The target is a bacterial CENP-V/GFA domain-containing protein, and the binder is a 66-residue minibinder with three helices.

Target sequence: MVRGSCLCGAVRFEIDQVRALTHCHCANCRKLTGAAFATYAHVDADKFRFVAGEDMTVAYESAPGSFRHRCKTCGCLTPGKASYLPTVSIPAGLLDDDPDVRPRLHVFTSSRAPWWTIQDDLPQHEKWVPGYEPKS

Starting binder: GDDEIVIMIDMYFEASLEEQKEAAEDYLDYLEEQIDSDEYSEDMKKDMKKFMKFLKKFIKKYGKKR

A model of the two together, with the target as the first chain:
Amino acid sequence: MVRGSCLCGAVRFEIDQVRALTHCHCANCRKLTGAAFATYAHVDADKFRFVAGEDMTVAYESAPGSFRHRCKTCGCLTPGKASYLPTVSIPAGLLDDDPDVRPRLHVFTSSRAPWWTIQDDLPQHEKWVPGYEPKS
Amino acid sequence: GDDEIVIMIDMYFEASLEEQKEAAEDYLDYLEEQIDSDEYSEDMKKDMKKFMKFLKKFIKKYGKKR
């Protein structure tokens, strides 16, 4: 079990198992985090639960069907579901326990920040299309 | 495998509308190539089909512009 929380602790959640970690370099992720890239934990929806503060989140619809959630107290990006599908993407920095998986790859590197260079040897995808052209 | 599909779906919805417009047809083509593969669980194939339906509607509404 992996616990997670926002900065102020109002939003708290539990995860049974994390499938994967990935690094996303897309423009939305860079603007939402203020960082060179965002790291996400990918979790099946039936393996995720809020234990506090689900009602303390606010949603922003960044594209049709695409929602980004934040804690309305501290502004921290939080998990949320506004998906047609049963998956949850969680900012990995919110995890309070080690998920026992490590980052697998970089996606959307065509949009990467010009002021930062990837330092690992993980596969790099300019745009994520599974089965096409990983750059390692 | 199932993990690659989960990553694809999550990352599509994390991307900007413009990135989604650029990727949607390629994603649908990929899924149409893969849907009958035995590399995916039956539960994952259900999710793939649901996402394919979403992509078809998205493409119809926002259409390829290149």
């Amino acid at each position: 079990m992996v616990r997670g929380s926002c900065l102020c602790g109002a939003v708290r959640f539990e995860i049974d198992q994390v499938r994967a970690l990935t690094h996303c370099h897309c423009a939305n992720c860079r603007k939402l985090t203020g960082a060179a890239f965002a790291t996400y934990a990918h979790v099946d929806a039936d393996k995720f639960r809020f234990v506090a503060g689900e009602d303390m989140t606010v949603a922003y619809e960044s594209a049709p069907g695409s929602f980004r959630h934040r804690c309305k107290t501290c502004g921290c990006l939080t998990p949320g579901k506004a998906s047609y599908l049963p998956t949850v993407s969680i900012p990995a920095g919110l995890l309070d326990d080690d998920p026992d998986v490590r980052p697998r790859l970089h996606v959307f590197t065509s949009s990467r920040a010009p002021w930062w260079t990837i330092q690992d040897d993980l596969p790099q995808h300019e745009k994520w299309v599974p089965g096409y052209e990983p750059k390692s | 495998g199932d993990d690659e599909i989960v990553i694809m779906i999550d990352m599509y919805f994390e991307a900007s509308l413009e990135e989604q417009k650029e990727a949607a047809e390629d994603y649908l083509d990929y899924l149409e190539e893969q849907i009958d593969s035995d590399e995916y669980s039956e539960d994952m194939k259900k999710d793939m089909k649901k996402f394919m339906k979403f992509l078809k509607k998205f493409i119809k509404k926002y259409g390829k512009k290149r």

The site on the target centres on strands carrying Arg19, Tyr40, His42, Thr87 and Ser89. Around them lie loops containing Pro64, Tyr84 to Pro86, Arg104 to Phe108, and Trp128. The binder's first helix lies across the strands, while its second and third helices reach the loops.

All structures here are predicted, and every verdict on binding is computed from them rather than measured. Each variant is built from and compared with the current lead, initially the starting binder. Mutations are always in the binder.

## Variant 1

Met11 to Val, Ser16 to Thr, Asp47 to His and Lys50 to Met together give a predicted gain. In helix 1, the shorter Val11 leaves the target's Cys24, Tyr40 and His42, keeps Val107 and picks up Trp128. In helix 3, Met50 trades a hydrogen bond to the target's Tyr84 backbone for nonpolar contact with Tyr84, Leu85 and Pro86. Positions 16 and 47 keep their partners. Better hydrophobic matching may explain the gain, though no mutation is isolated. All four enter the current lead.

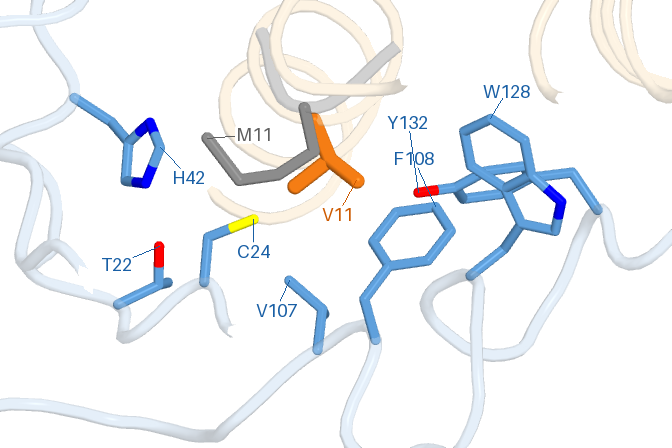
Met11 to Val near the target's Val107 and Trp128, with the old side chain gray, the new one orange and target residues blue. Dashes in these pictures mark polar contacts in a single prediction; some don't hold up in repeat predictions, and the text doesn't count them.

## Variant 2

With Phe13 to Met, Glu19 to Leu, Ala23 to Phe and His47 to Trp, predicted affinity falls. Met13 loses the phenyl ring's contact with the target's Gly65, and Leu19 loses Trp128. Phe23 and Trp47 newly reach the target's Lys127 and Asp44, respectively, but the added bulk apparently does not compensate.

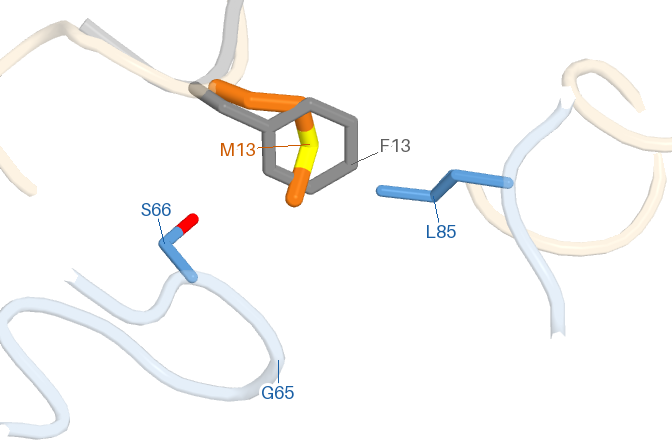
Phe13 to Met beside the target's Gly65, Ser66 and Leu85.

## Variant 3

Tyr27 to Val, Asp29 to Glu, His47 to Gln and Phe54 to Thr come out behind in the prediction. Gln47 still meets the target's Pro86, and position 29 stays off the interface. The likelier cost is the removal of two rings: Val27 no longer reaches the target's Trp128, and Thr54 only grazes Tyr84.

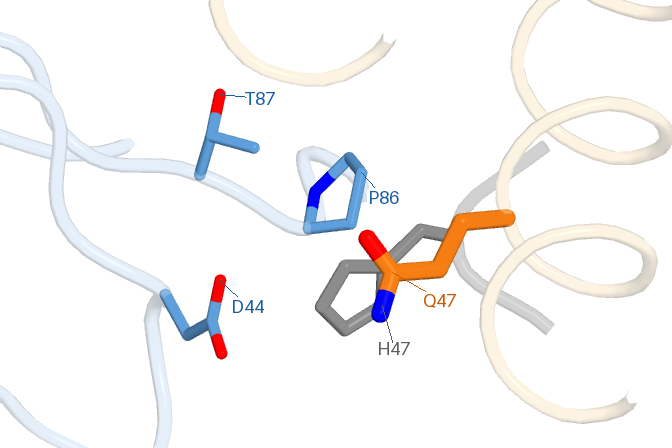
His47 to Gln near the target's Asp44, Pro86 and Thr87.

## Variant 4

Changing Asp10 to Thr and Phe54 to Val brings a predicted loss. Asp10 hydrogen-bonds to the target's His42 and Thr87, whereas Thr10 only rests against His42. Val54 is too short to replace the ring that covered the target's Gly65 and Tyr84. Either change could be responsible.

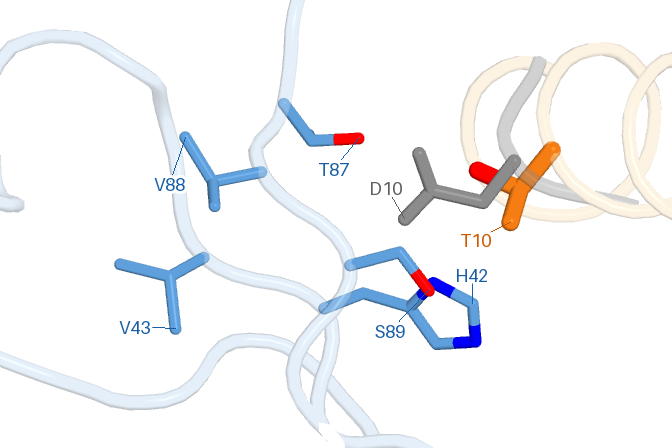
Asp10 to Thr facing the target's His42, Thr87 and Ser89.

## Variant 5

Asp2 to Trp with Asp10 to Ser is predicted to be damaging. Trp2 finds the target's Pro86, and Ser10 keeps both hydrogen bonds, though it loses Ser89. The salt bridge between the binder's Glu4 and the target's Arg104 disappears, which may reflect a shift of helix 1.

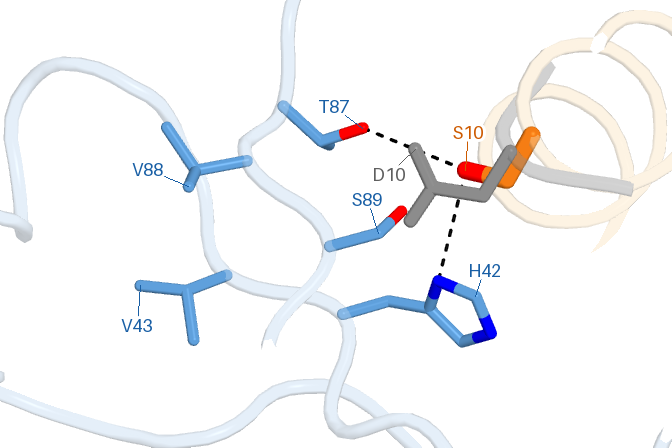
Asp10 to Ser beside the target's His42, Thr87 and Ser89.

## Variant 6

Asp10 to Gly, Glu14 to Asn, Asp26 to Ala and Glu39 to Lys leave predicted affinity about level. Gly10 gives up the hydrogen bonds, and the shorter Asn14 retains the target's Tyr40 but loses Cys24, Cys29 and Arg68. Ala26 still meets the target's Pro134, and position 39 is away from the interface. The contacts do not explain this tolerance, and the lead stays unchanged.

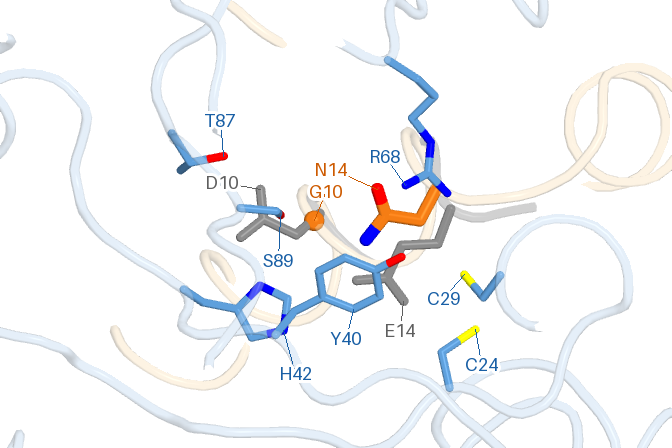
Glu14 to Asn and Asp10 to Gly near the target's Tyr40, His42 and Thr87.

## Variant 7

Tyr12 to Asn, Glu19 to Gln, Glu22 to His and Tyr30 to Leu cause a large predicted loss. The binder can no longer be placed reliably, so its new contacts are unknown. In the lead, Glu19 lies against the target's Phe108 and Trp128, and Tyr30 against Gly131 and Tyr132. Removing two tyrosines might also disturb the binder's own fold.

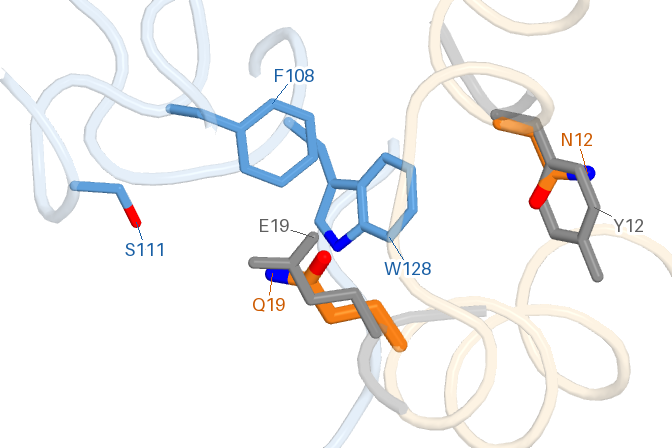
Glu19 to Gln and Tyr12 to Asn near the target's Phe108 and Trp128.

## Variant 8

Predicted affinity decreases with Asp3 to Trp and Leu17 to Met. Asp3, near the start of helix 1, forms salt bridges with the target's Arg19 and Arg104. Trp3 touches both but cannot pair with their charges, and neighbouring Glu4 loses its bridge too. Since Met17 keeps the target's Ala63 and Pro64, lost charge pairing is the likelier cause.

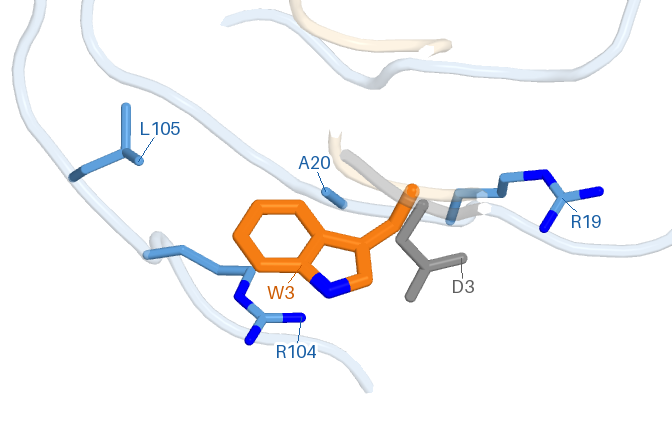
Asp3 to Trp beside the target's Arg19 and Arg104.

## Variant 9

Met8 to Phe plus Asp26 to Tyr comes out behind in the prediction. Phe8 meets the target's Val129 just as methionine did, while Tyr26 leaves Pro134 and only brushes Gly131. The binder's Val6 and Ile7 also lose the target's His42, suggesting that the larger rings unsettle helix 1.

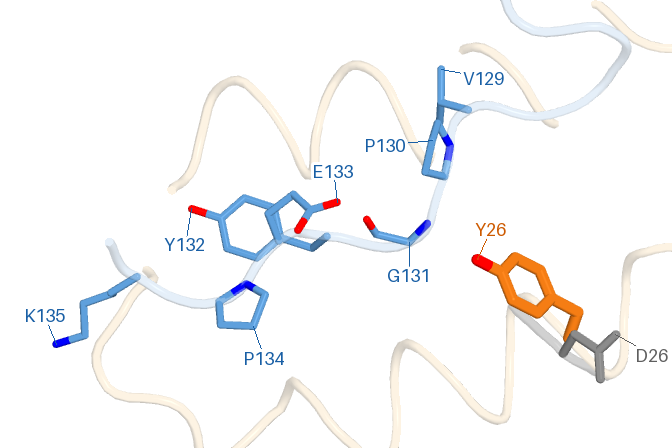
Asp26 to Tyr along the target's Val129 to Lys135 stretch.

## Variant 10

With Asp3 to Gln, Asp10 to Asn, Val11 to Ser and Gln20 to Ser, predicted affinity falls steeply, and no dependable binding arrangement emerges. The mutations remove the charge facing the target's arginines, put a polar group where valine met Val107 and Trp128, and shorten the side chain that hydrogen-bonded to Ser66. Their separate costs cannot be told apart.

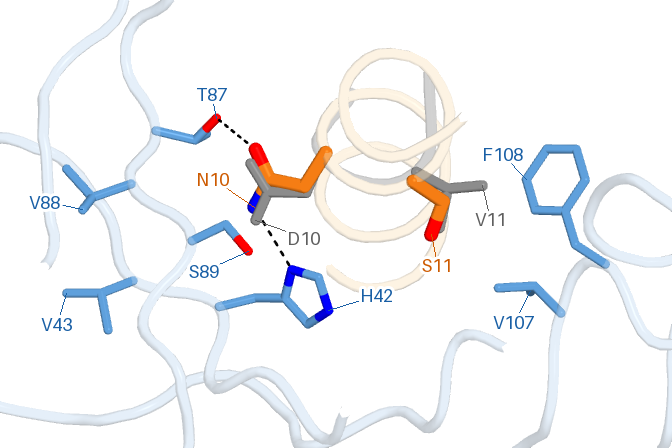
Asp10 to Asn and Val11 to Ser near the target's His42, Thr87 and Val107.

## Variant 11

Asp10 to Gly, Glu14 to Gln, Asp26 to Ala and Tyr30 to Phe are predicted to be tolerated, without displacing the lead. Gln14, similar in shape to glutamate, keeps the same partners. Ala26 now touches the target's Tyr132, while Phe30 retains only Gly131. Gly10 again forfeits the hydrogen bonds with no net penalty, so they appear dispensable in these combinations.

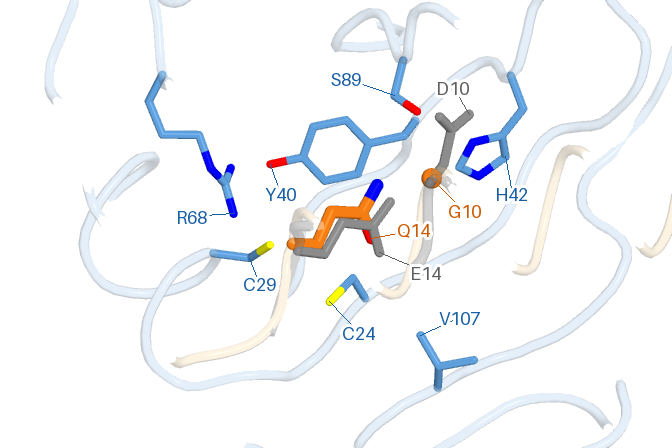
Glu14 to Gln and Asp10 to Gly near the target's Tyr40, His42 and Arg68.

## Variant 12

Glu14 to Gln with Gln20 to Tyr produces a large predicted loss. Gln14 adds a backbone hydrogen bond to the target's Asn28, and Tyr20 keeps the bond to Ser66 while reaching Ala63, which the binder's Leu17 loses. Because Gln14 was just tolerated, crowding by Tyr20 in helix 2 is the main suspect, although the contacts do not explain so large a drop.

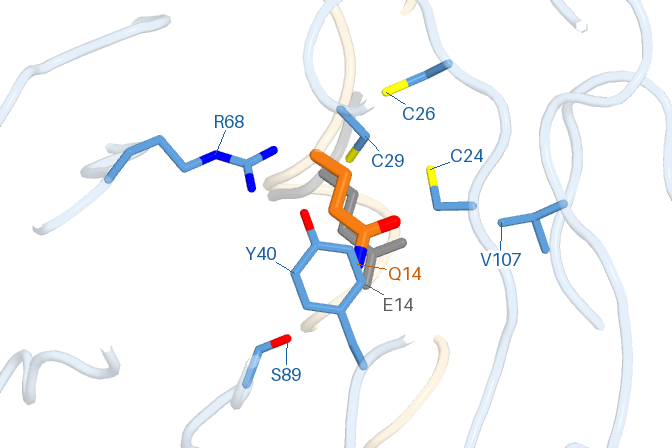
Glu14 to Gln near the target's Cys24, Cys29, Tyr40 and Arg68.

## Variant 13

Glu14 to Ile and Phe58 to Lys are predicted to be damaging. Ile14 keeps only the target's Tyr40, but so did the tolerated Asn14. That points toward isoleucine's branched, nonpolar shape or toward Lys58, which largely abandons the ring's contact with the target's Pro64.

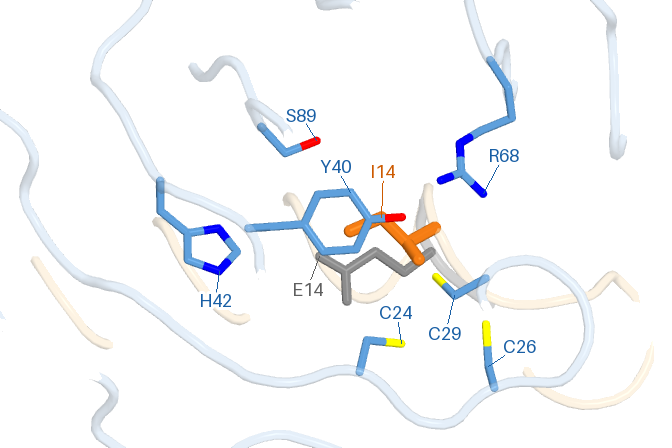
Glu14 to Ile beside the target's Cys24, Cys29 and Tyr40.

## Variant 14

After Met8 to Phe and Tyr30 to Gly, predicted affinity decreases. Phe8 adds contact with the target's Tyr132, but Gly30 has no side chain to cover Gly131 and Tyr132. Glycine also tends to destabilize helices, which may add to the cost in helix 2.

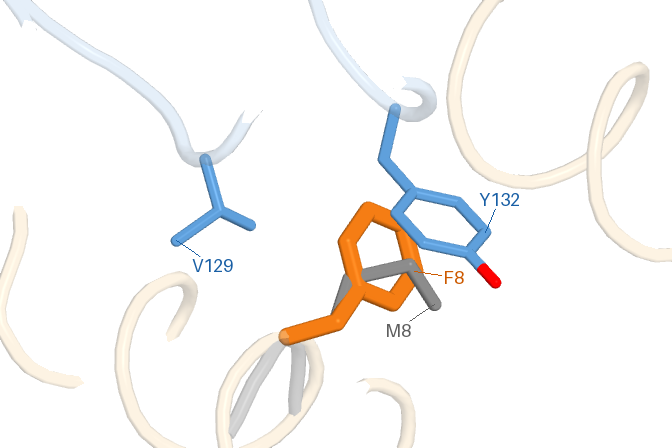
Met8 to Phe beside the target's Val129 and Tyr132.

## Variant 15

Val6 to Asn with Leu17 to Phe comes out far behind in the prediction. Asn6 keeps the target's Arg19 and Thr87 but loses His42, while Phe17 has the same partners as leucine. A polar amide may be costly in this close-fitting spot on the strands, though the pair does not isolate it.

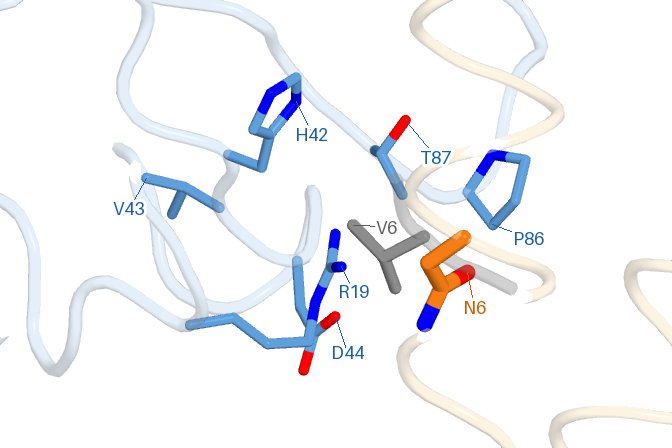
Val6 to Asn facing the target's Arg19, His42 and Thr87.

## Variant 16

Met8 to Lys and Val11 to Ile give a predicted loss. Lys8 adds a hydrogen bond to the target's Pro130 backbone, and Ile11 adds contact with Val129. However, the binder's Val6, Ile9 and Glu14 lose the target's His42, Thr87 and Cys24, respectively. New contacts with the loop may come at the expense of the fit on the strands.

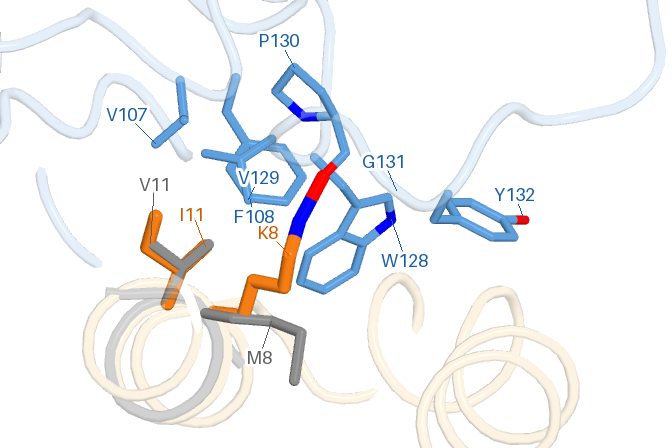
Val11 to Ile and Met8 to Lys near the target's Val107, Trp128 and Pro130.

## Variant 17

Glu14 to Gln and Asp26 to Ala make little difference to predicted affinity, and neither is carried forward. Gln14 reproduces glutamate's contacts, while Ala26 leaves the target's Pro134 and just skims Tyr132. Neither negative charge seems necessary.

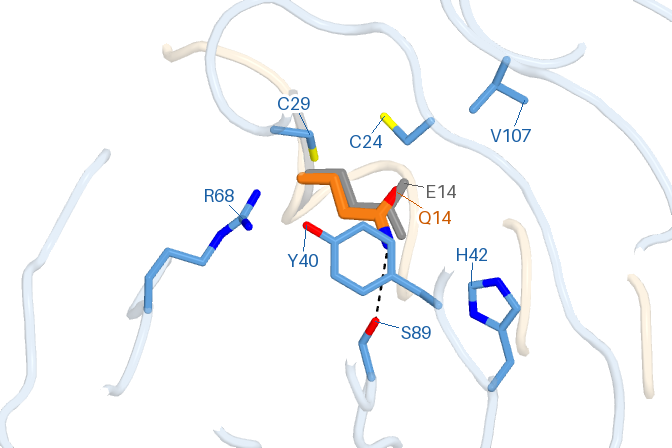
Glu14 to Gln beside the target's Cys24, Tyr40 and Arg68.

## Variant 18

With Glu14 to Gln and Tyr27 to His, predicted affinity rises. Gln14 keeps the old contacts and adds the backbone hydrogen bond to the target's Asn28. His27 gives up the target's Tyr132 but, unlike Val27, holds on to Trp128. Gln14 brought no gain in earlier combinations, so the smaller ring at 27 plausibly helps, alone or in concert. Both mutations join the current lead.

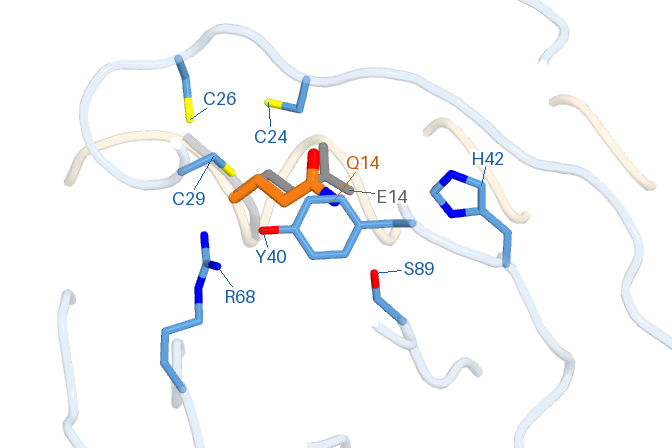
Glu14 to Gln among the target's Cys24, Cys29, Tyr40 and Arg68.

## Variant 19

Gln14 to His with Leu17 to Phe is predicted to be advantageous. His14 loses the target's Cys24 and Arg68, keeps Asn28, Cys29 and Tyr40, and gains a hydrogen bond to Ser89. Phe17 offers a broader nonpolar face to the target's Ala63 and Pro64. Either could drive the gain, and Phe17's presence here casts more suspicion on Asn6 in variant 15. Both mutations are kept.

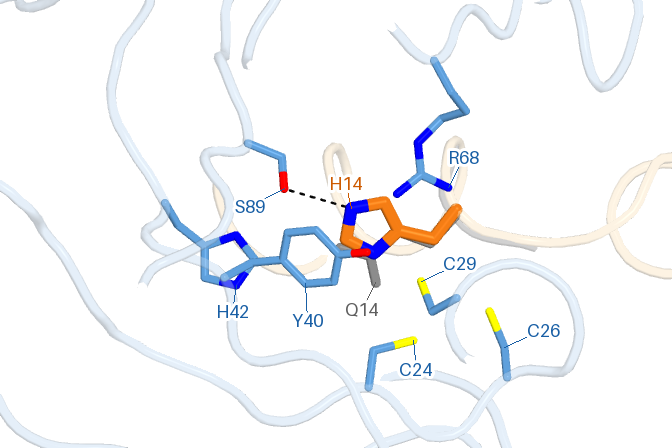
Gln14 to His near the target's Cys29, Tyr40 and Ser89.

## What the target wants

Variant 19 is the best design overall, with a confidently modelled interface and a large predicted gain over the start. It carries Val11, His14, Thr16, Phe17, His27, His47 and Met50.

Final binder: GDDEIVIMIDVYFHATFEEQKEAAEDHLDYLEEQIDSDEYSEDMKKHMKMFMKFLKKFIKKYGKKR

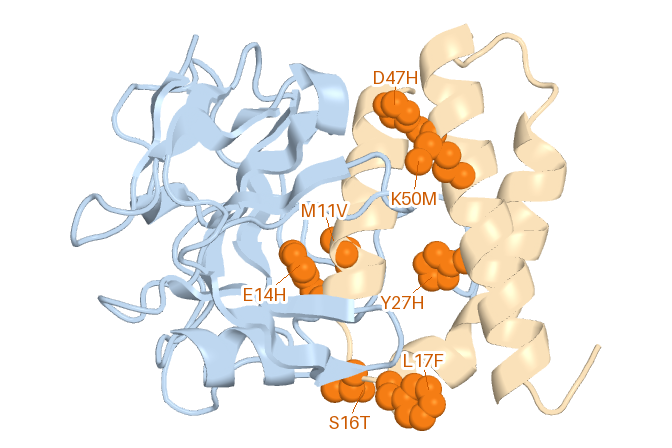
The final complex, with the target pale blue, the binder pale orange and side chains that differ from the start as orange spheres.

Because mutations came in groups, each preference is an inference. Along helix 1, the predictions favor acidic residues at 3 and 4 facing the target's Arg19 and Arg104, and compact nonpolar residues at 6, 7 and 11 against its strands, Val107 and Trp128. They favor phenylalanine at 13 and a polar residue, best histidine, at 14 near the target's Tyr40 and Ser89. Asp10 bonds to the target's His42 and Thr87, yet glycine there is tolerated.

In helices 2 and 3, the predictions favor Phe17 by the target's Pro64, Gln20 by Ser66, His27 by Trp128, a ring at 30 by Gly131, and Met50 and Phe54 along the Tyr84 loop. They disfavor polar replacements at 6 and 11, losing the charge at 3, extra bulk at 8 or 20, and removing the rings at 13, 27, 30, 54 or 58.